The target is a pyridoxamine 5'-phosphate oxidase N-terminal domain-containing protein from Candidatus Schekmanbacteria.

Target sequence: MAKISAPKVTGGLKKAMEASGVRLKENLTSEKVEQAIIEYLDENNVLHLATVSKDSEPRATPIEYRNKGLTIYLFSEGGIKIINIKNNPKVSVSIASPYNRHKDYFGSRGLQIWGKAHVYTKKENPDVFRECLSVMQINENMLPSDFLFKVIKIEPDRGKYMDARKGFWSVTWVK

Starting minibinder sequence: MEELLEKAERFFRKYGRGDNPFAIQIANYFLRRITGVKVYSPFYDSDDSDSDYSDYSSISLEELVERFLDFLDDYLSR

Here is the predicted structure of the unmutated complex.
């Protein structure tokens, strides 16, 4: 069962939240936090993938995704992100929603996920690749015989979720 | 070829803004392979310094067109 923690909100910030109608959820369970994160993932379509080269050069890549629960799937023809993942499967992901601070200071929403990425191809991992394409709603039979796209599957280890209006303030989830 | 381009245009009109980002990537892949013109989405990162292009030379244009027509027909039938 995942471990959940959140900072205690006191002082001026607590008063500002109360005055703005923000009510943080009490008694957060892993199930409630996971469902909130899944709902946020379902609402978005682009994430920023962080990978690192063997020389410690960071790479941030905006990329479209789909999720199944907390598991994230990306489709890629290749590139430096694939080289980085094969050298070091530790990745992170960020998603943030635009908001208008003038209309609602507490309207910000965002997610960070740390996890491990795996790269799958039709040739090397046919069963997993087919499963991924099913999640992606792609008919494998329509692809050319020499199709070289790769699936990047990200399995989350921990995350941080912000959605004050839904009652989540800097909530940490650890698998 | 005219049938292909007409169907591709209809596909992008119907599905081009986020219905299925993977379907868009596949359509762009087909167009790139068939026309030779680089086609990509604003979020696509194909930093392919050493090239996927050599791997693509083993399949005929006829098969690419046939597969792309099948792909487009599947999505347009919805």

All structures here are computed, and every verdict on binding comes from a prediction for the modelled interface, not from a measurement.

Trial 1 introduces R67E into the starting binder and is predicted to strengthen binding greatly. The arginine, in helix 4, only grazes the target loop from N141 to P144. The glutamate instead rests against target S145 and hydrogen-bonds to both its side chain and its backbone. A carboxylate is a good acceptor for such donors, which probably explains the gain. This variant becomes the template, the design on which further substitutions are made.

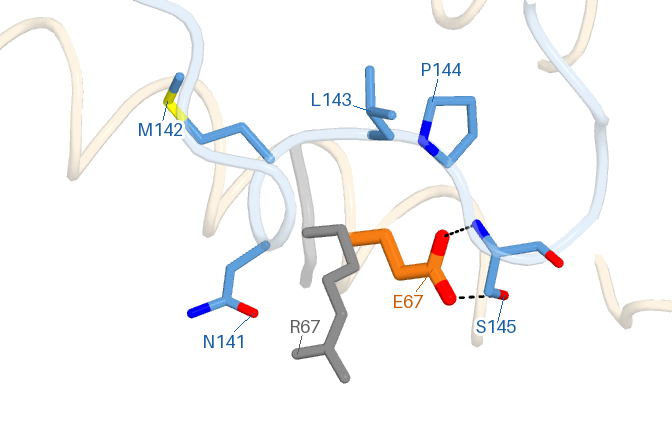
Close-up of R67E beside target N141, M142, L143, P144 and S145, with the old side chain gray, the new one orange and target residues blue. Throughout, dashed lines are the polar contacts of just the one model drawn; a bond that most other predictions lack is treated as absent in the text.

Trial 2 tests R33K in helix 2, and predicted binding is essentially unchanged. Lysine keeps the salt bridge that arginine makes with target D146, suggesting that either positive side chain serves here. The template retains R33.

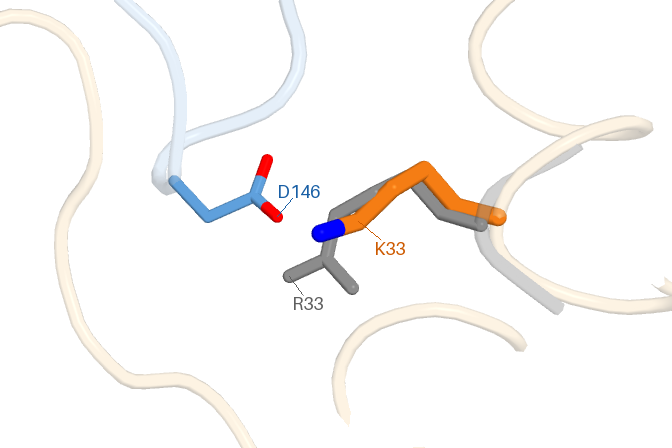
Close-up of R33K with target D146.

In trial 3, F43I has no appreciable effect on the predicted stability of the complex. The phenylalanine, in the binder's long loop, lies against target V46 and E64, and isoleucine keeps these contacts while also touching P62. The site appears to accept a branched hydrophobic group as readily as a ring. The template is unchanged.

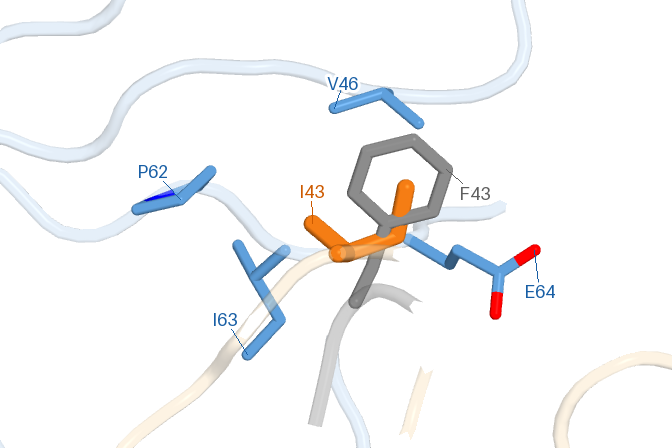
Close-up of F43I with target V46, P62, I63 and E64.

Trial 4 pairs S51H with F71W and is predicted to destabilize the complex severely. In the template, loop residue S51 hydrogen-bonds to the backbone of target E77 and touches F147, while F71 in helix 4 sits against target M142. The variant cannot be placed reliably on the target. Both replacements are larger and may crowd their sites, but their effects cannot be separated, and neither is kept.

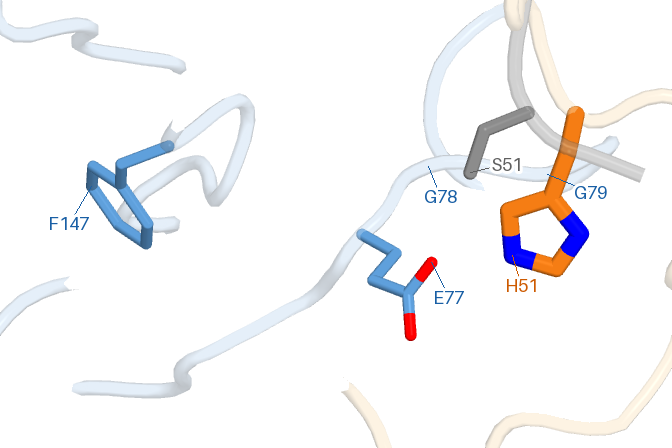
Close-up of S51H with target E77, G78, G79 and F147.

Y44S, in trial 5, leaves predicted binding about where it was. The loop tyrosine only brushes target E77, and the serine makes no lasting contact, so the ring seems to contribute little. The template keeps Y44.

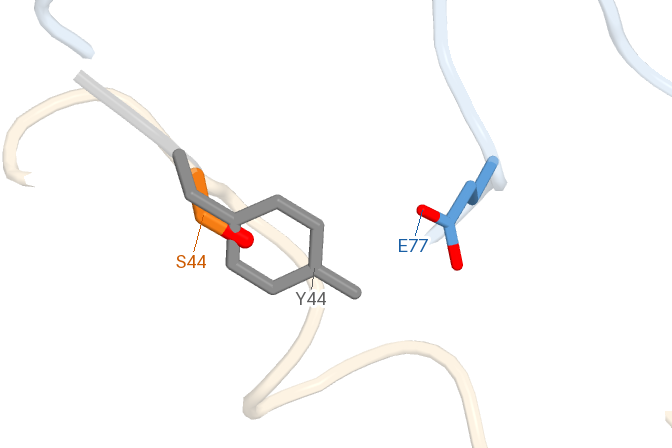
Close-up of Y44S with target E77.

Trial 6 combines D19P, F30L, Y44F and S57D, which together are predicted to weaken binding sharply. No dependable binding mode emerges. In the template, the D19 backbone hydrogen-bonds to target R66, F30 covers target P144, Y44 is marginal, and S57 shares a backbone hydrogen bond with target D146. Proline restricts the backbone, leucine offers less surface, and aspartate at 57 would bring a negative charge near D146. Any of these could contribute, and the set is discarded.

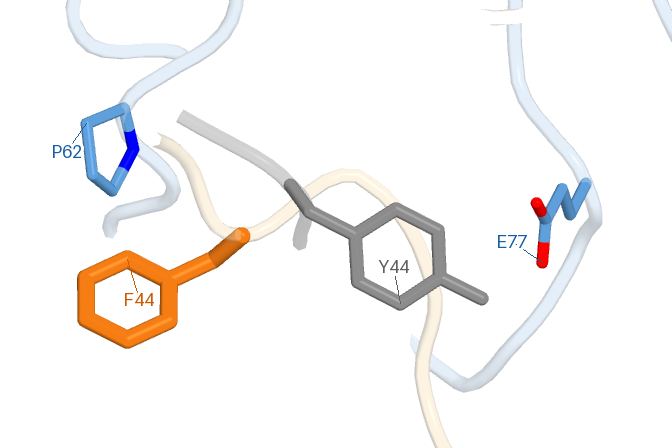
Close-up of Y44F with target P62 and E77.

The substitutions of trial 7, F43W and S57G, are predicted to destabilize the complex. Tryptophan still contacts target V46 and E64 and adds P62, and glycine preserves the backbone bond to target D146. The losses lie elsewhere in the loop: binder S51 leaves target E77 and F147, and binder D55 loses its backbone bond to target L148. A bulkier ring or a more flexible backbone may have shifted this segment. The template stands.

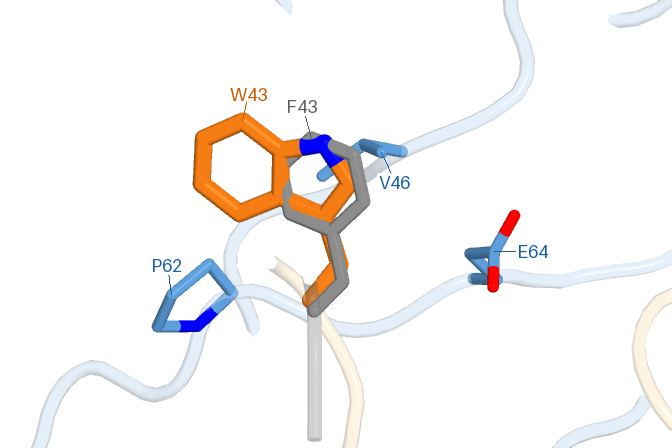
Close-up of F43W with target V46, P62 and E64.

With Y29W and E67K, trial 8 is predicted to weaken binding. Y29 in helix 2 lies among target P144, F147 and F149 and hydrogen-bonds to D146; tryptophan keeps the nonpolar contacts but loses D146. Lysine at 67 gives up the bonds to target S145, reaching the N141 backbone, L143 and P144 instead, much the region that the original arginine grazed. Either loss could account for the result, and neither substitution is retained.

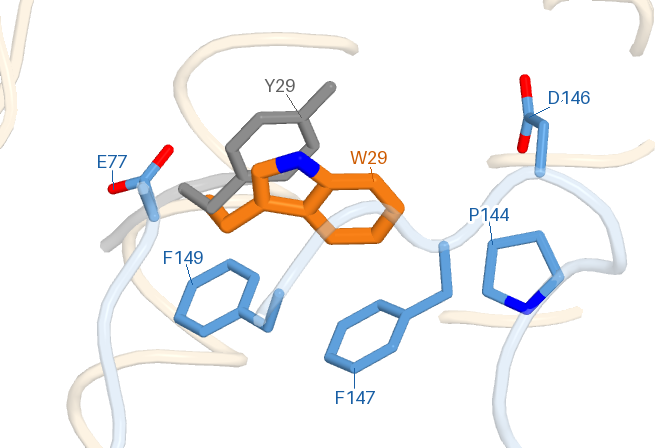
Close-up of Y29W with target E77, P144, D146, F147 and F149.

Trial 9 makes F22W, F30W, D47H and E67D, and the predicted destabilization is large. The variant has no well-defined position on the target. In the template, F22 is surrounded by target Y65, R66, F75, M136 and I138, and F30 rests on P144, so larger rings may not fit. Histidine cannot reproduce the salt bridge from D47 to target R59, and aspartate at 67 may fall short of target S145. No single cause can be identified, and the template is kept.

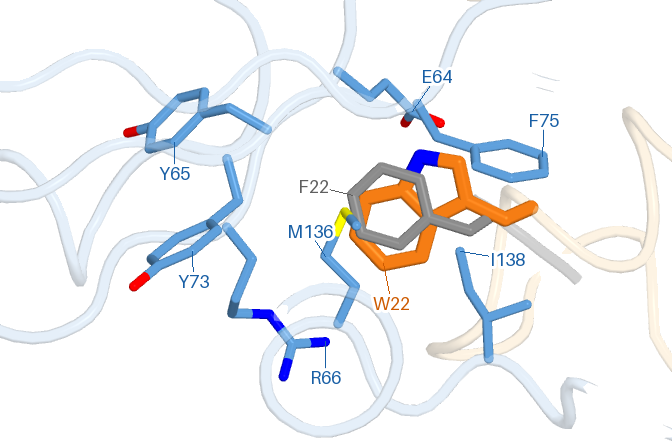
Close-up of F22W with target E64, Y65, R66, Y73, F75, M136 and I138.

In trial 10, R33E is predicted to weaken binding drastically. The substitution puts a negative charge where arginine paired with target D146, and the complex can no longer be modelled with confidence. Since lysine is tolerated, the likely cause is the exchange of attraction for repulsion. R33 stays.

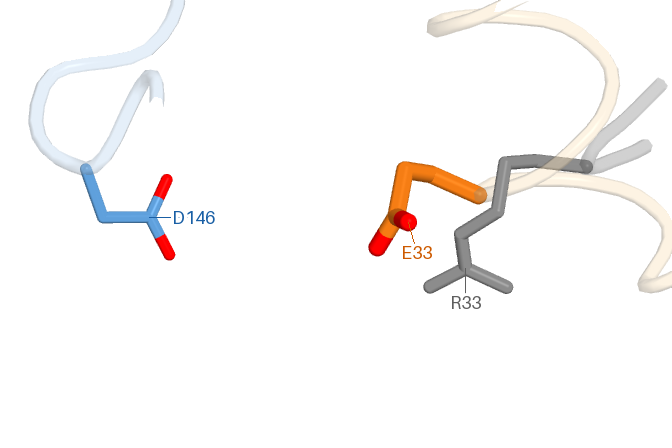
Close-up of R33E with target D146.

Trial 11 brings together D47E and I59V and is predicted to stabilize the complex. D47, in helix 3, forms a salt bridge with target R59 and contacts G79 and I80, whereas the glutamate has no steady partner in this model. At loop position 59, valine keeps the contact of isoleucine with target D146 and adds S145. Binder I26 also gains target P144, and binder S57 settles against D146. Closer seating on this target loop may help, although the contacts do not clearly explain the gain. Both substitutions enter the template.

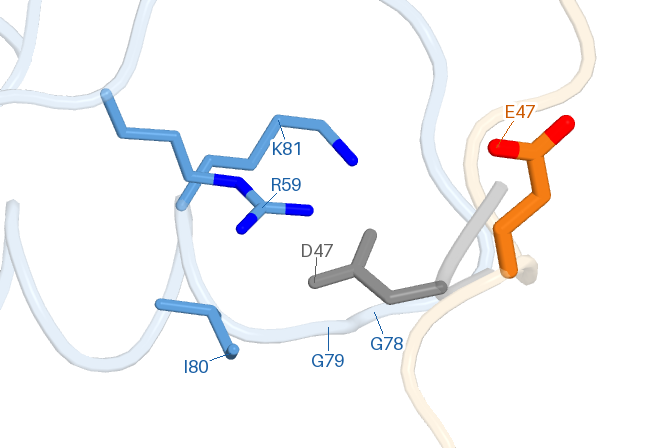
Close-up of D47E with target R59, G78, G79, I80 and K81.

Trial 12 applies N20D, S49Y, D50L and D74Y, a set predicted to strengthen binding. Loop residue N20 hydrogen-bonds to the backbone of target M136 and Q137, while the aspartate merely approaches R66. In helix 3, position 49 stays clear of the target, and the new L50 just reaches target I80. In helix 4, D74 touches only target M142, whereas tyrosine lies against both N139 and M142. A ring plausibly suits the methionine better than a carboxylate does, but its contribution is not isolated. All four are carried forward, and in this new template E47 pairs with target R59 and contacts I80.

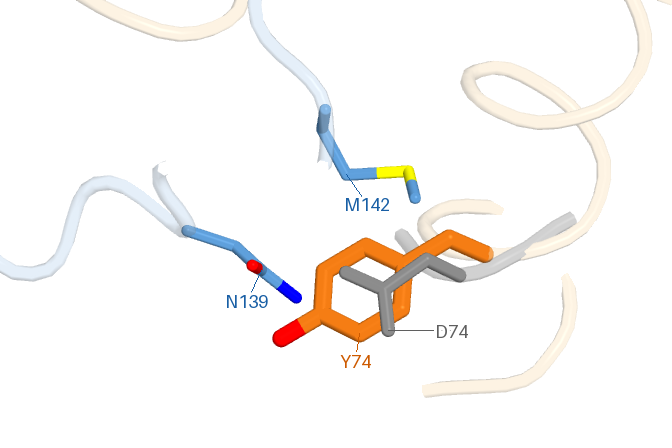
Close-up of D74Y with target N139 and M142.

For trial 13, the substitutions are I26P, F30Y, D48N and Y74W, and they are predicted to destabilize the complex strongly. The variant finds no reliable docking arrangement. I26 normally contacts target F75, L143 and P144, and proline would probably distort helix 2 there. Asparagine also removes the charge with which D48 pairs with target K81, while the other changes alter the rings against target P144 and M142. The causes remain entangled, and none of the changes is adopted.

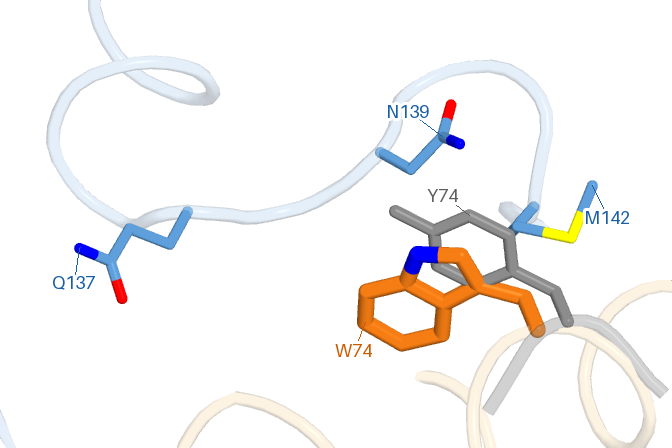
Close-up of Y74W, with the variant laid onto the earlier design's pose, beside target Q137, N139 and M142.

Trial 14 comprises F22Q, D45Q, S57V and Y75L. Binding is predicted to weaken greatly, and the binder's placement becomes uncertain. Glutamine at 22 puts a polar group into the largely hydrophobic site around target F75, M136 and I138, and glutamine at 45 forfeits a salt bridge to target R59. Valine adds branching where S57 meets target D146, while Y75 has only glancing contact with target Q137 and N139. The glutamines are plausible causes, though neither is tested alone. The template is unaltered.

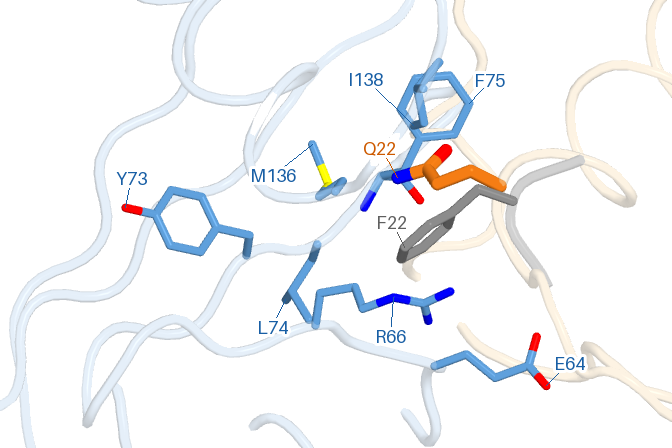
Close-up of F22Q, with the variant laid onto the earlier design's pose, beside target E64, R66, Y73, L74, F75, M136 and I138.

Y29K, the substitution in trial 15, is predicted to destabilize the complex heavily. Tyrosine supplies a ring against target P144, F147 and F149 and a hydrogen bond to D146. With lysine, no credible bound arrangement is found. A positive charge near D146 apparently cannot replace the aromatic packing, so Y29 remains.

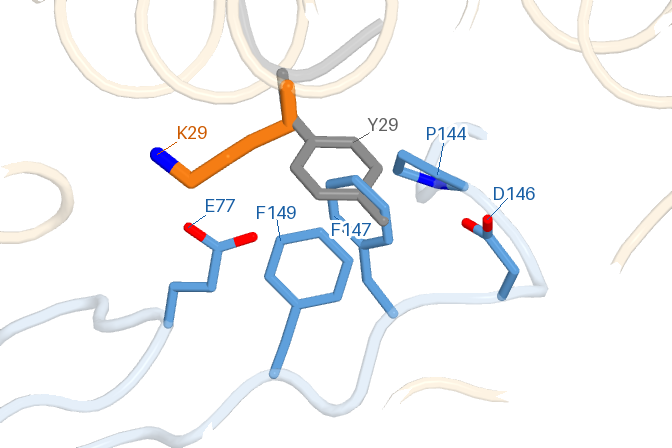
Close-up of Y29K with target E77, P144, D146, F147 and F149.

Trial 16 joins D48E with L64T and is predicted to weaken binding. The longer acid at 48 leaves target K81 for R59 and I80. In helix 4, L64 lies against target D146, which threonine scarcely reaches. Binder I26 also loses target P144, and binder D55 loses F147 and its backbone bond to L148. The binder seems to sit less closely on this loop, and the pair is dropped.

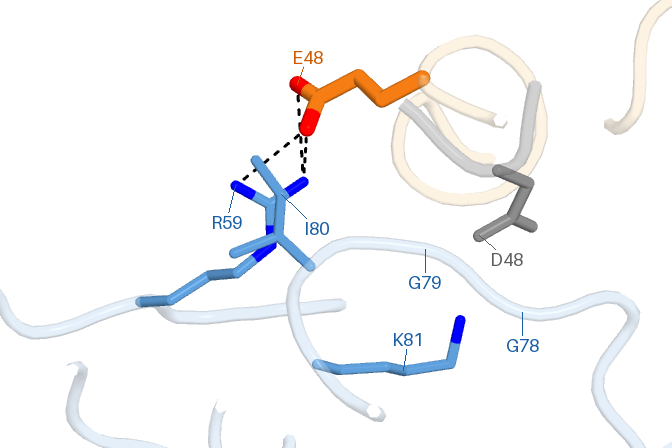
Close-up of D48E with target R59, G78, G79, I80 and K81.

In trial 17, L64R is predicted to weaken binding substantially. The leucine's contact with target D146 disappears, and arginine forms no lasting interaction despite its complementary charge. Binder I26 and D55 lose the same contacts as in the variant carrying L64T. This suggests that leucine helps hold the surrounding binder in shape against the target loop. L64 is retained.

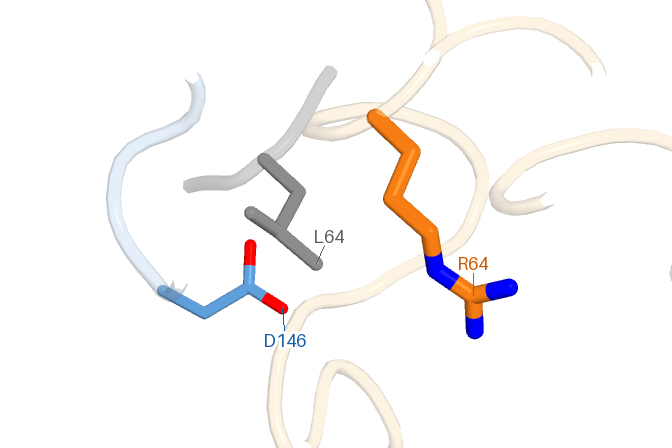
Close-up of L64R with target D146.

Trial 18 makes E6R, V37E, E47D and Y74D, with a large predicted destabilization of the complex. Position 6 in helix 1 and loop position 37 have no steady target contact before or after. Aspartate at 47 loses target R59 and I80, and aspartate at 74 keeps target M142 but loses N139. The result fits a role for E47 and Y74, although indirect effects of the other two substitutions cannot be excluded. The template is kept.

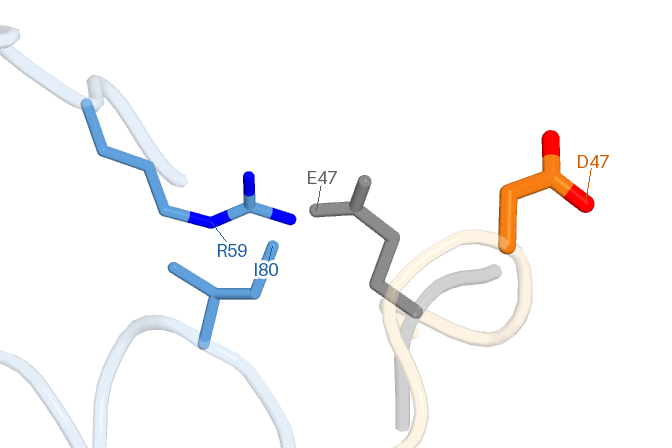
Close-up of E47D with target R59 and I80.

The best design overall is the template from trial 12, which carries N20D, D47E, S49Y, D50L, I59V, R67E and D74Y. It has a confidently modelled interface and is predicted to bind far more strongly than the starting design.

Final sequence: MEELLEKAERFFRKYGRGDDPFAIQIANYFLRRITGVKVYSPFYDSEDYLSDYSDYSSVSLEELVEEFLDFLDYYLSR

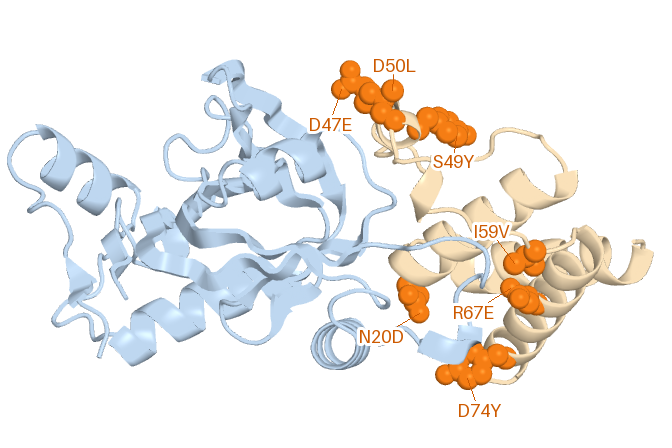
The whole final complex, with the target pale blue, the binder pale orange and side chains that differ from the start shown as orange spheres.

The predictions favor a binder that lays a hydrophobic helix face across target F75, M136, I138 and the loop from L143 to F149. Binder F22, I26, Y29 and F30 provide that face, with the aromatic ring at 29 the best supported by a single substitution. Around it, they favor arginine or lysine at 33 opposite target D146, glutamate at 67 to accept hydrogen bonds from target S145, and leucine at 64.

The preferred design also places F71 and Y74 against target M142, R32 against target E77, and the acids D45, E47 and D48 against target R59 and K81. Its D55 and S57 form backbone bonds with target L148 and D146. Evidence for these features comes from modelled contacts or combined substitutions and is less certain. Position 43 accepts phenylalanine or isoleucine, and position 44 can do without its ring.

The clearest things to avoid are an acid at 33, lysine at 29 and arginine at 64. The predictions also disfavor combinations that enlarge closely packed side chains, remove the acids facing target R59 and K81, or put proline or a polar residue into the hydrophobic face of helix 2.